Biochemist: The target is the archaeal ParE toxin of the parDE type II toxin-antitoxin system: MLLNIMYEIRSIPLFDDVFSKIIPLNKQDDFKRRILKLSENPYAGKPLGYKYLREIKLDKFRVYYMVFDKEVIVLLITVSDKKTQKKTIDFIKQNTHLFKEIVKNINNKGVM

The starting antibody Fv, numbered sequentially along each chain, is: VH: QVQLQESGPGLVKPSETLSLTCTVSGGYDIYDIWSWIRQPPGKGLEWIGYILYASITIYNPSLKSRVTISVDTAKNQFSLNLNSVTAADTAVYYCARLGQGDEDEEKPYNYMDVWGQGTPVTVSS VL: DIVMTQSPLSLPVTPGEPASMSCRSSQSVLSDIGLNYLDWYLQKPGQSPQLLIYLASNRASGVSDRFSGSGSGTNFTLKISRVEAEDVGVYYCMQRSLPPITFGPGTKVDIK

This is the structural model for those sequences.
């Protein structure tokens, strides 16, 4: 019998603020519902050079996230459009250690 | 061109709080990492901590219990508070940006890495 | 903490000749994506540090092609192909692979 593992969707303050500022208000609920599907299929997004670093395309926007299989967490990092995609990917890649530390603190029930 | 300038008192009494501000001019990028570094007289560089996007902070464990870094985006400033200072906290304090380059440039990484001029702080009675 | 060491601590140089200095880390700064999170800074007398080399081998904007960086993992080298008088100062390596960010003790370059 195969069991579906449901990943917890978590976000960082960068994601929350960028999402609220650049995604049209009338699309935000729909985009949130589409993002929540990652809880059932965290690897649905396009890999960005690593298995754990992914993007999903929502209309003209990209949502960037990391998958943490051990912690069973999807961490939402930020949002971009096509024009800023490379800059955003480069930023995330240079700072993966920061995002890993954030997830460790969630798993230890620490507040950071 | 981005420029950083530290400001704050140059003399702080022991047990009090050191408060410094870094003013950012010439632009702000949400992906820039804003950092504080210090250099005791005649010694090397010590990283204090950094802040990403107003709220995600990482501090040097040696200072974590005493340090707070915060951002005021309306004023284009970020700040350092260091509590309960001693003579060991006497140093030149630098603010710095660890940004990434624009993809329209030939060098997409660290094209815009910038340091302030530094501000000396003495902890003395 | 990742401990950074540099040698030599003092490097007297002759203008027009090459110079070389090394930096070692107590553990690898090479990421899973093949990036070495190792930067080099020059602090000229009376000045704040300035970036020379980022990610082990990339020259920062405006830095002379006389400077080159190499190395991977735990062992890194900075070379100056032809020393000039304005190269005097202290050269620091820095790792940003794992917090806390740490600097080496510096190599002081002086004209003999």
């Amino acid at each position: 019998m195969l069991l579906n593992i449901m990943y917890e969707i978590r976000s960082i303050p960068l994601f929350d603020d960028v999402f609220s500022k650049i995604i049209p208000l009338n699309k935000q609920d729909d985009f949130k519902r589409r993002i929540l599907k990652l809880s059932e299929n965290p690897y649905a997004g396009k890999p960005l050079g690593y298995k754990y670093l992914r993007e999903i395309k929502l209309d003209k926007f990209r949502v960037y996230y990391m998958v943490f299989d051990k912690e069973v967490i999807v961490l939402l990092i930020t949002v971009s459009d096509k024009k800023t995609q490379k800059k955003t990917i480069d930023f995330i890649k240079q700072n993966t250690h920061l995002f890993k530390e954030i997830v460790k603190n969630i798993n230890n029930k620490g507040v950071m | 061109q981005v420029q950083l300038q530290e400001s704050g008192p140059g003399l702080v009494k022991p047990s009090e709080t050191l408060s410094l501000t870094c003013t950012v001019s010439g632009g702000y990028d949400i992906y820039d990492i804003w950092s504080w570094i210090r250099q005791p007289p005649g010694k090397g560089l010590e990283w204090i901590g950094y802040i990403l996007y107003a709220s995600i902070t990482i501090y040097n464990p040696s200072l974590k219990s005493r340090v707070t870094i915060s951002v005021d985006t309306a004023k284009n400033q970020f700040s350092l508070n260091l509590n309960s200072v001693t003579a060991a906290d006497t140093a030149v304090y630098y603010c710095a940006r660890l940004g990434q380059g624009d993809e329209d440039e030939e060098k997409p990484y660290n094209y815009m890495d910038v340091w302030g001029q530094g501000t000396p702080v003495t902890v003395s009675s | 903490d990742i401990v950074m060491t540099q040698s030599p601590l003092s490097l007297p140089v002759t203008p027009g000749e090459p110079a070389s200095m090394s930096c070692r880390s107590s553990q690898s700064v090479l990421s899973d994506i093949g990036l070495n999170y190792l930067d080099w800074y020059l602090q000229k007398p009376g000045q704040s540090p300035q970036l020379l080399i980022y990610l082990a081998s990339n020259r920062a904007s405006g830095v002379s092609d006389r400077f080159s960086g190499s190395g991977s993992g735990t062992n890194f080298t900075l070379k100056i192909s032809r020393v000039e008088a304005e190269d005097v100062g202290v050269y620091y390596c820095m790792q940003r692979s794992l917090p806390p960010i740490t600097f080496g003790p510096g190599t002081k370059v002086d004209i003999k």

Structural biologist: Every structure and outcome here comes from computation, not from an assay.

Biochemist: Is the first step, heavy I30L with heavy Y31V, expected to keep, gain or lose binding?

Structural biologist: Likely to lose it. In CDR-H1, Ile30 grazes target Leu14 and Val18, while Tyr31 lies against target Leu14, Lys87, Thr88 and Phe91 and hydrogen-bonds to Thr88. Valine lacks that reach and hydroxyl, but the variant has no reliable pose, and either swap could be responsible.

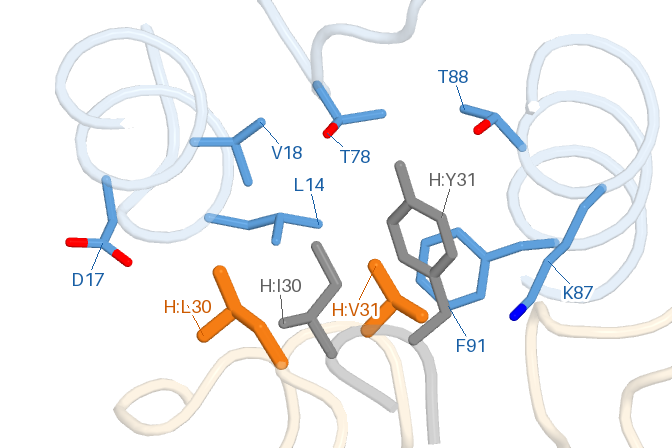
Heavy I30L and Y31V laid onto the earlier pose near target Leu14, Thr88 and Phe91, with old side chains gray, new ones orange and target residues blue. Each close-up shows one of several predicted models, with close polar atoms joined by dashes; the text follows the consensus of the predictions, so the two can differ.

Biochemist: Do heavy Y31H and L52G enhance predicted affinity over the running best?

Structural biologist: No, it is greatly diminished, and the placement is uncertain. Leu52 in CDR-H2 shares target Phe91 with Tyr31, so glycine and a more polar ring may together leave it poorly covered.

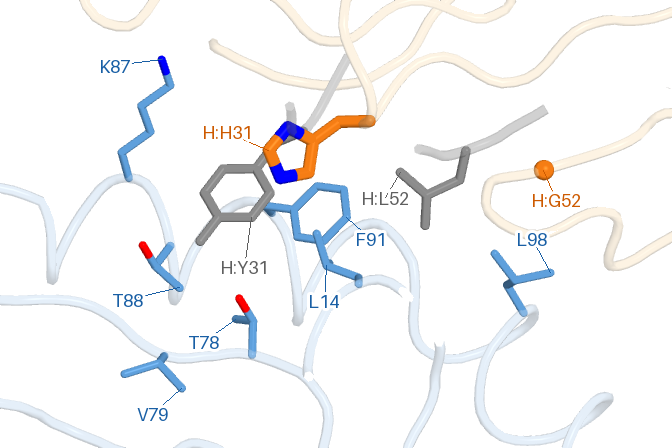
Heavy Y31H and L52G near target Leu14, Thr88 and Phe91.

Biochemist: Evaluate heavy I33T with heavy S55G.

Structural biologist: Predicted affinity decreases sharply. Ile33 only brushes target Asn95, and Ser55 rests against target Pro13. Such modest contacts don't explain the drop, and no dependable pose emerges.

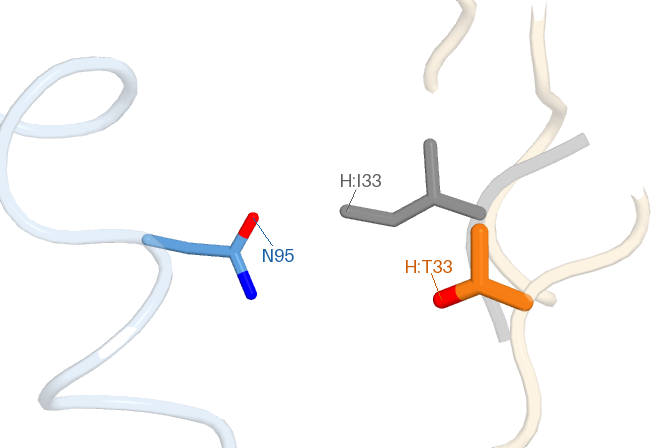
Heavy I33T near target Asn95.

Biochemist: True or false: heavy Y31W alone changes predicted binding very little.

Structural biologist: False; it deteriorates badly. The complex cannot be modelled with confidence, but tryptophan may be too bulky for tyrosine's space among target Leu14, Thr88 and Phe91.

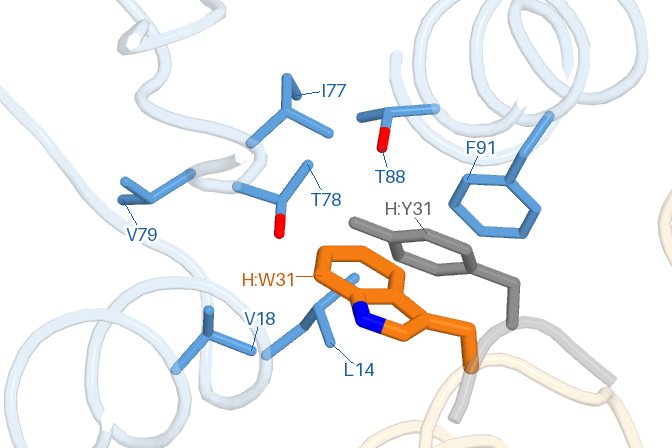
Heavy Y31W laid onto the earlier pose near target Leu14, Thr88 and Phe91.

Biochemist: Do heavy Y50T and light D32F push modelled affinity up or down?

Structural biologist: Far down. Heavy Tyr50 hydrogen-bonds to target His97 and meets Leu98, a span threonine probably cannot match. Light Asp32 skims target Tyr50 and Lys100, and phenylalanine removes its charge. Without a settled pose, I can't divide the blame.

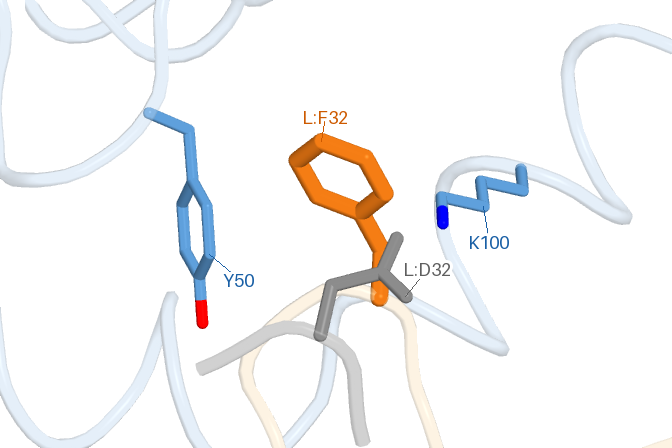
Light D32F near target Tyr50 and Lys100.

Biochemist: What is expected of heavy Y109E with light I33L?

Structural biologist: A large loss of binding, with no trustworthy pose. Heavy Tyr109 in CDR-H3 lies along target Asp90 and Gln94, so glutamate might be repelled by Asp90. Light Ile33 fits against target Tyr50 and Lys93, where leucine's different branching could also matter.

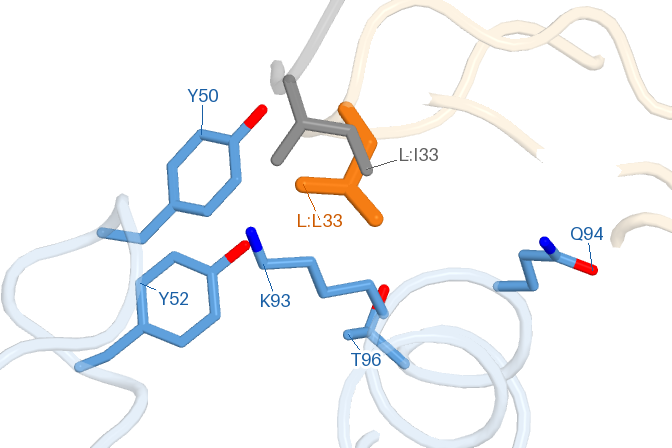
Light I33L near target Tyr50 and Lys93.

Biochemist: Does the heavy I56L and Y109N variant show enhanced affinity?

Structural biologist: No, it is predicted to be diminished. Ile56 nestles among target Ile12, Pro13 and Leu98. Leucine changes that hydrophobic shape, and asparagine removes the ring beside target Gln94. Either could hurt, though the new arrangement is unresolved.

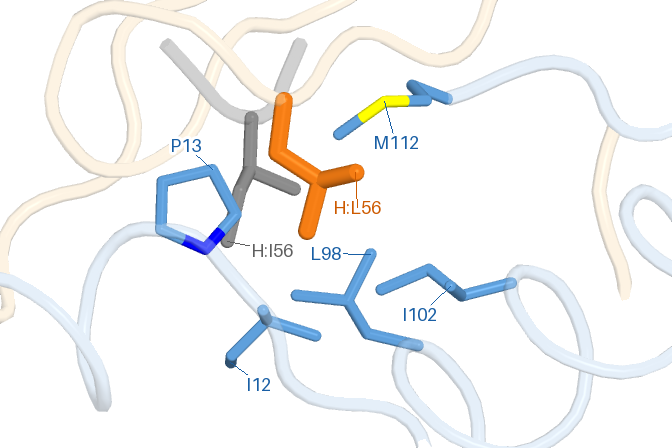
Heavy I56L near target Ile12, Pro13 and Leu98.

Biochemist: Evaluate heavy Y31L with light S97V.

Structural biologist: Predicted affinity decreases, so the starting design remains the running best. Leucine cannot make tyrosine's hydrogen bond to target Thr88, and valine replaces a small polar residue at the fringe of target His97. The pose is too uncertain to say which matters.

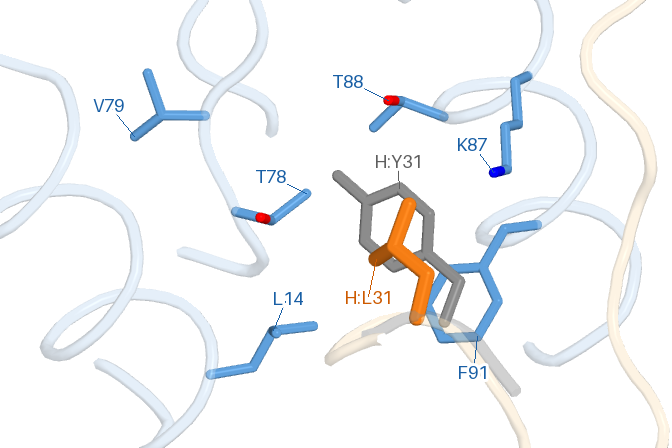
Heavy Y31L near target Leu14, Thr88 and Phe91.

Biochemist: True or false: heavy K107R with P108Y changes predicted binding very little.

Structural biologist: False; it improves greatly, and this becomes the running best. Neither old CDR-H3 residue holds a steady contact. Arg107 now meets target Asp90, while Tyr108 lies along target Lys86, Lys87 and Asp90, with backbone hydrogen bonds to Asp90 and Gln94. Heavy Glu106 and Asn110 add backbone bonds to target Lys86 and Gln94, respectively, although heavy Ile56 leaves target Pro13 and light Ile33 leaves target Tyr50. Replacing proline frees a backbone NH and may let the loop settle along the helix, but neither swap is tested alone.

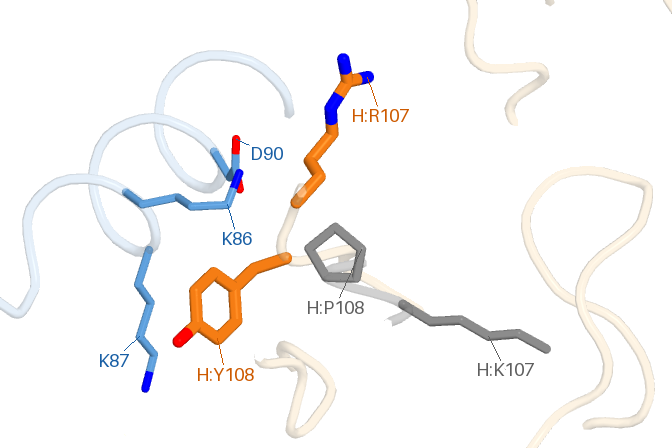
Heavy K107R and P108Y near target Lys86, Lys87 and Asp90.

Biochemist: From there, does heavy Y53G push modelled affinity up or down?

Structural biologist: Down. Tyr53 covers target Pro13, Leu14 and Asp17 and hydrogen-bonds to Asp17; glycine keeps none of this. Heavy Ile56 shifts from target Leu98 to Pro13, and the light chain gains hydrogen bonds to target Tyr50 and Tyr52, apparently too little to compensate.

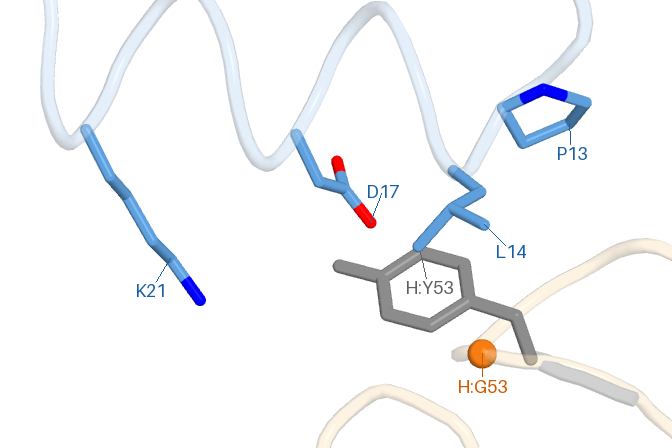
Heavy Y53G near target Pro13, Leu14 and Asp17.

Biochemist: Is heavy I33T on its own expected to keep, gain or lose binding?

Structural biologist: Likely to lose a great deal, with no credible pose. Ile33 only lightly touches target Phe91, Asn95 and Leu98. Perhaps it supports the surrounding loops or keeps this patch nonpolar, which would also fit its earlier pairing with S55G.

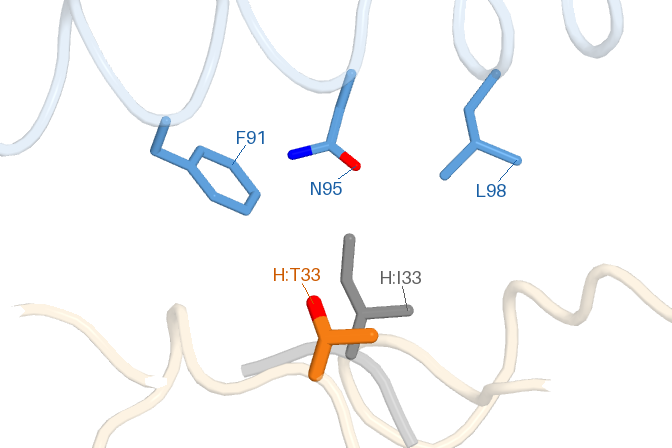
Heavy I33T near target Phe91, Asn95 and Leu98.

Biochemist: Does heavy Q100M enhance predicted affinity?

Structural biologist: Yes, and it joins the running best. Gln100 contacts target Lys87 and hydrogen-bonds to its backbone. Methionine gives up that bond but spreads across target Lys87, Asp90 and Phe91, while heavy Asn110 gains a hydrogen bond to target Asn95. A flexible, nonpolar chain seems to suit the aromatic neighbor better.

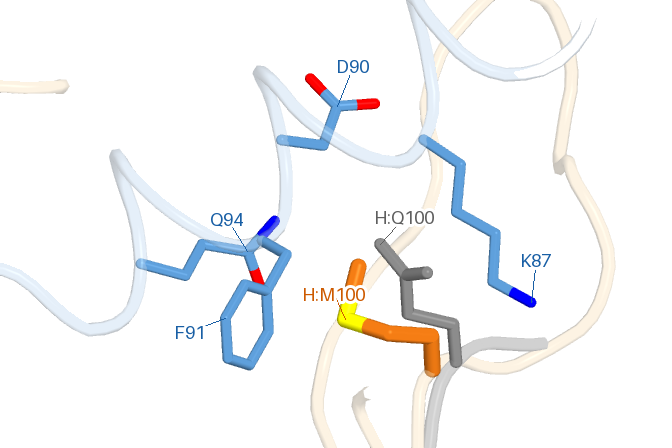
Heavy Q100M near target Lys87, Asp90 and Phe91.

Biochemist: Evaluate heavy Y109R.

Structural biologist: Predicted affinity decreases. Both side chains merely graze target Gln94, so contacts don't explain it. Since variants with glutamate or asparagine here also fare worse, the ring may help shape the loop.

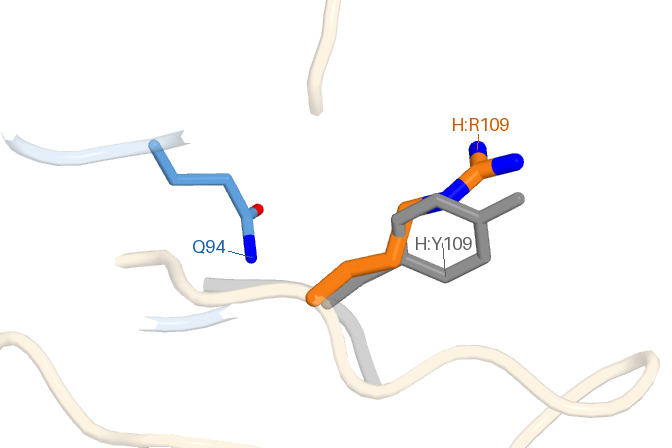
Heavy Y109R near target Gln94.

Biochemist: True or false: heavy Y31L with A54K changes predicted binding very little.

Structural biologist: False; it improves, and both swaps carry forward. Leu31 keeps target Phe91 but gives up tyrosine's contact with Leu14 and its hydrogen bonds to Thr78 and Thr88. Lys54 reaches target Pro13, where alanine has no steady contact. Heavy Ile33, Leu52 and Ser55 gain target Phe91, Phe99 and Ile12, respectively, while heavy Ile56 loses target Ile12 and heavy Ile58 loses target Glu101. The loops seem to resettle. Y31L also appears in an earlier losing pair, so its value may depend on context, or Lys54 may supply the gain.

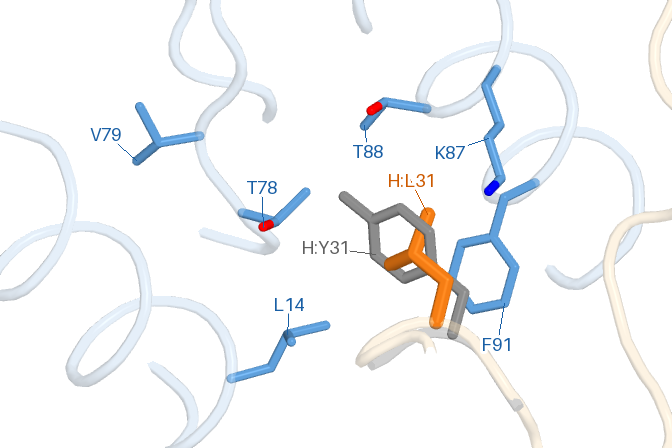
Heavy Y31L near target Leu14, Thr78, Thr88 and Phe91.

Biochemist: Do heavy L31I and light L35R push modelled affinity up or down?

Structural biologist: Far down, leaving no convincing pose. Isoleucine branches closer to the backbone and may fit target Phe91 less well. Arginine puts a long, charged chain where light Leu35 rests against target Gln94. Either could be the cause.

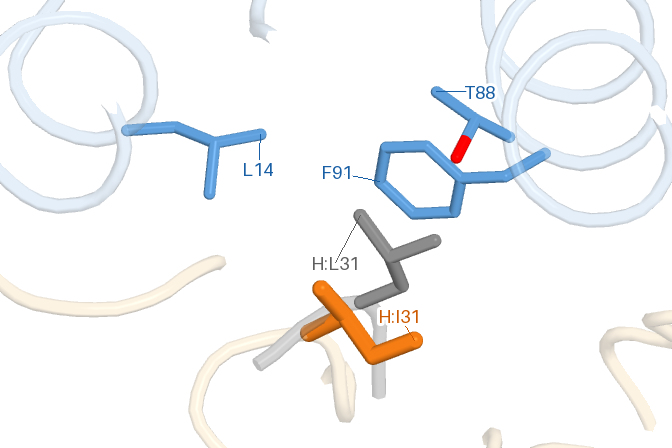
Heavy L31I near target Leu14, Thr88 and Phe91.

Biochemist: Which design is best overall?

Structural biologist: The one carrying heavy Y31L, A54K, Q100M, K107R and P108Y. Its interface is confidently modelled, and it is predicted to bind far better than the start: VH: QVQLQESGPGLVKPSETLSLTCTVSGGYDILDIWSWIRQPPGKGLEWIGYILYKSITIYNPSLKSRVTISVDTAKNQFSLNLNSVTAADTAVYYCARLGMGDEDEERYYNYMDVWGQGTPVTVSS VL: DIVMTQSPLSLPVTPGEPASMSCRSSQSVLSDIGLNYLDWYLQKPGQSPQLLIYLASNRASGVSDRFSGSGSGTNFTLKISRVEAEDVGVYYCMQRSLPPITFGPGTKVDIK

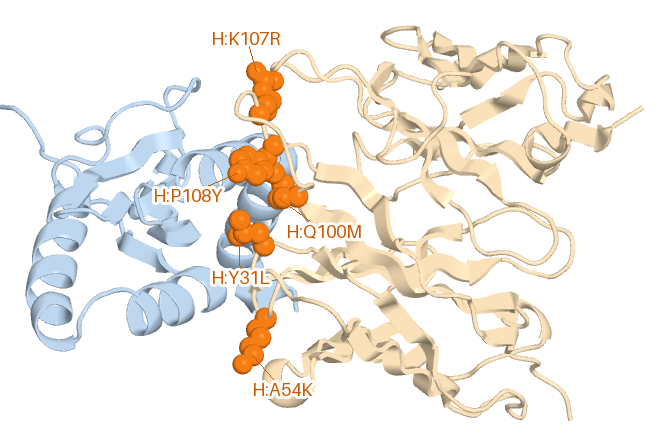
The final complex, with the target pale blue, the binder pale orange and side chains that differ from the start as orange spheres.

Biochemist: What does this target want from a binder?

Structural biologist: The predictions favor nonpolar cover for target Phe91, from heavy Leu31, Ile33, Leu52 and Met100, and for target Leu98, from heavy Tyr50, Leu52, Ile56 and Ile58. They favor a hydrogen-bonding aromatic at heavy 53, facing target Leu14 and Asp17, and a CDR-H3 whose backbone bonds to target Lys86, Asp90 and Gln94, with Tyr108 along the helix. At the edges, heavy Asp29 keeps a salt bridge to target Lys87, and light Ile33, Leu35 and Pro99 meet target Lys93, Gln94 and His97, respectively.

On the heavy chain, they argue against tryptophan at 31, threonine at 33, glycine at 53 and arginine at 109; the other unfavorable swaps come only in pairs, so are less certain. Even a residue that scarcely meets the target can be costly to replace.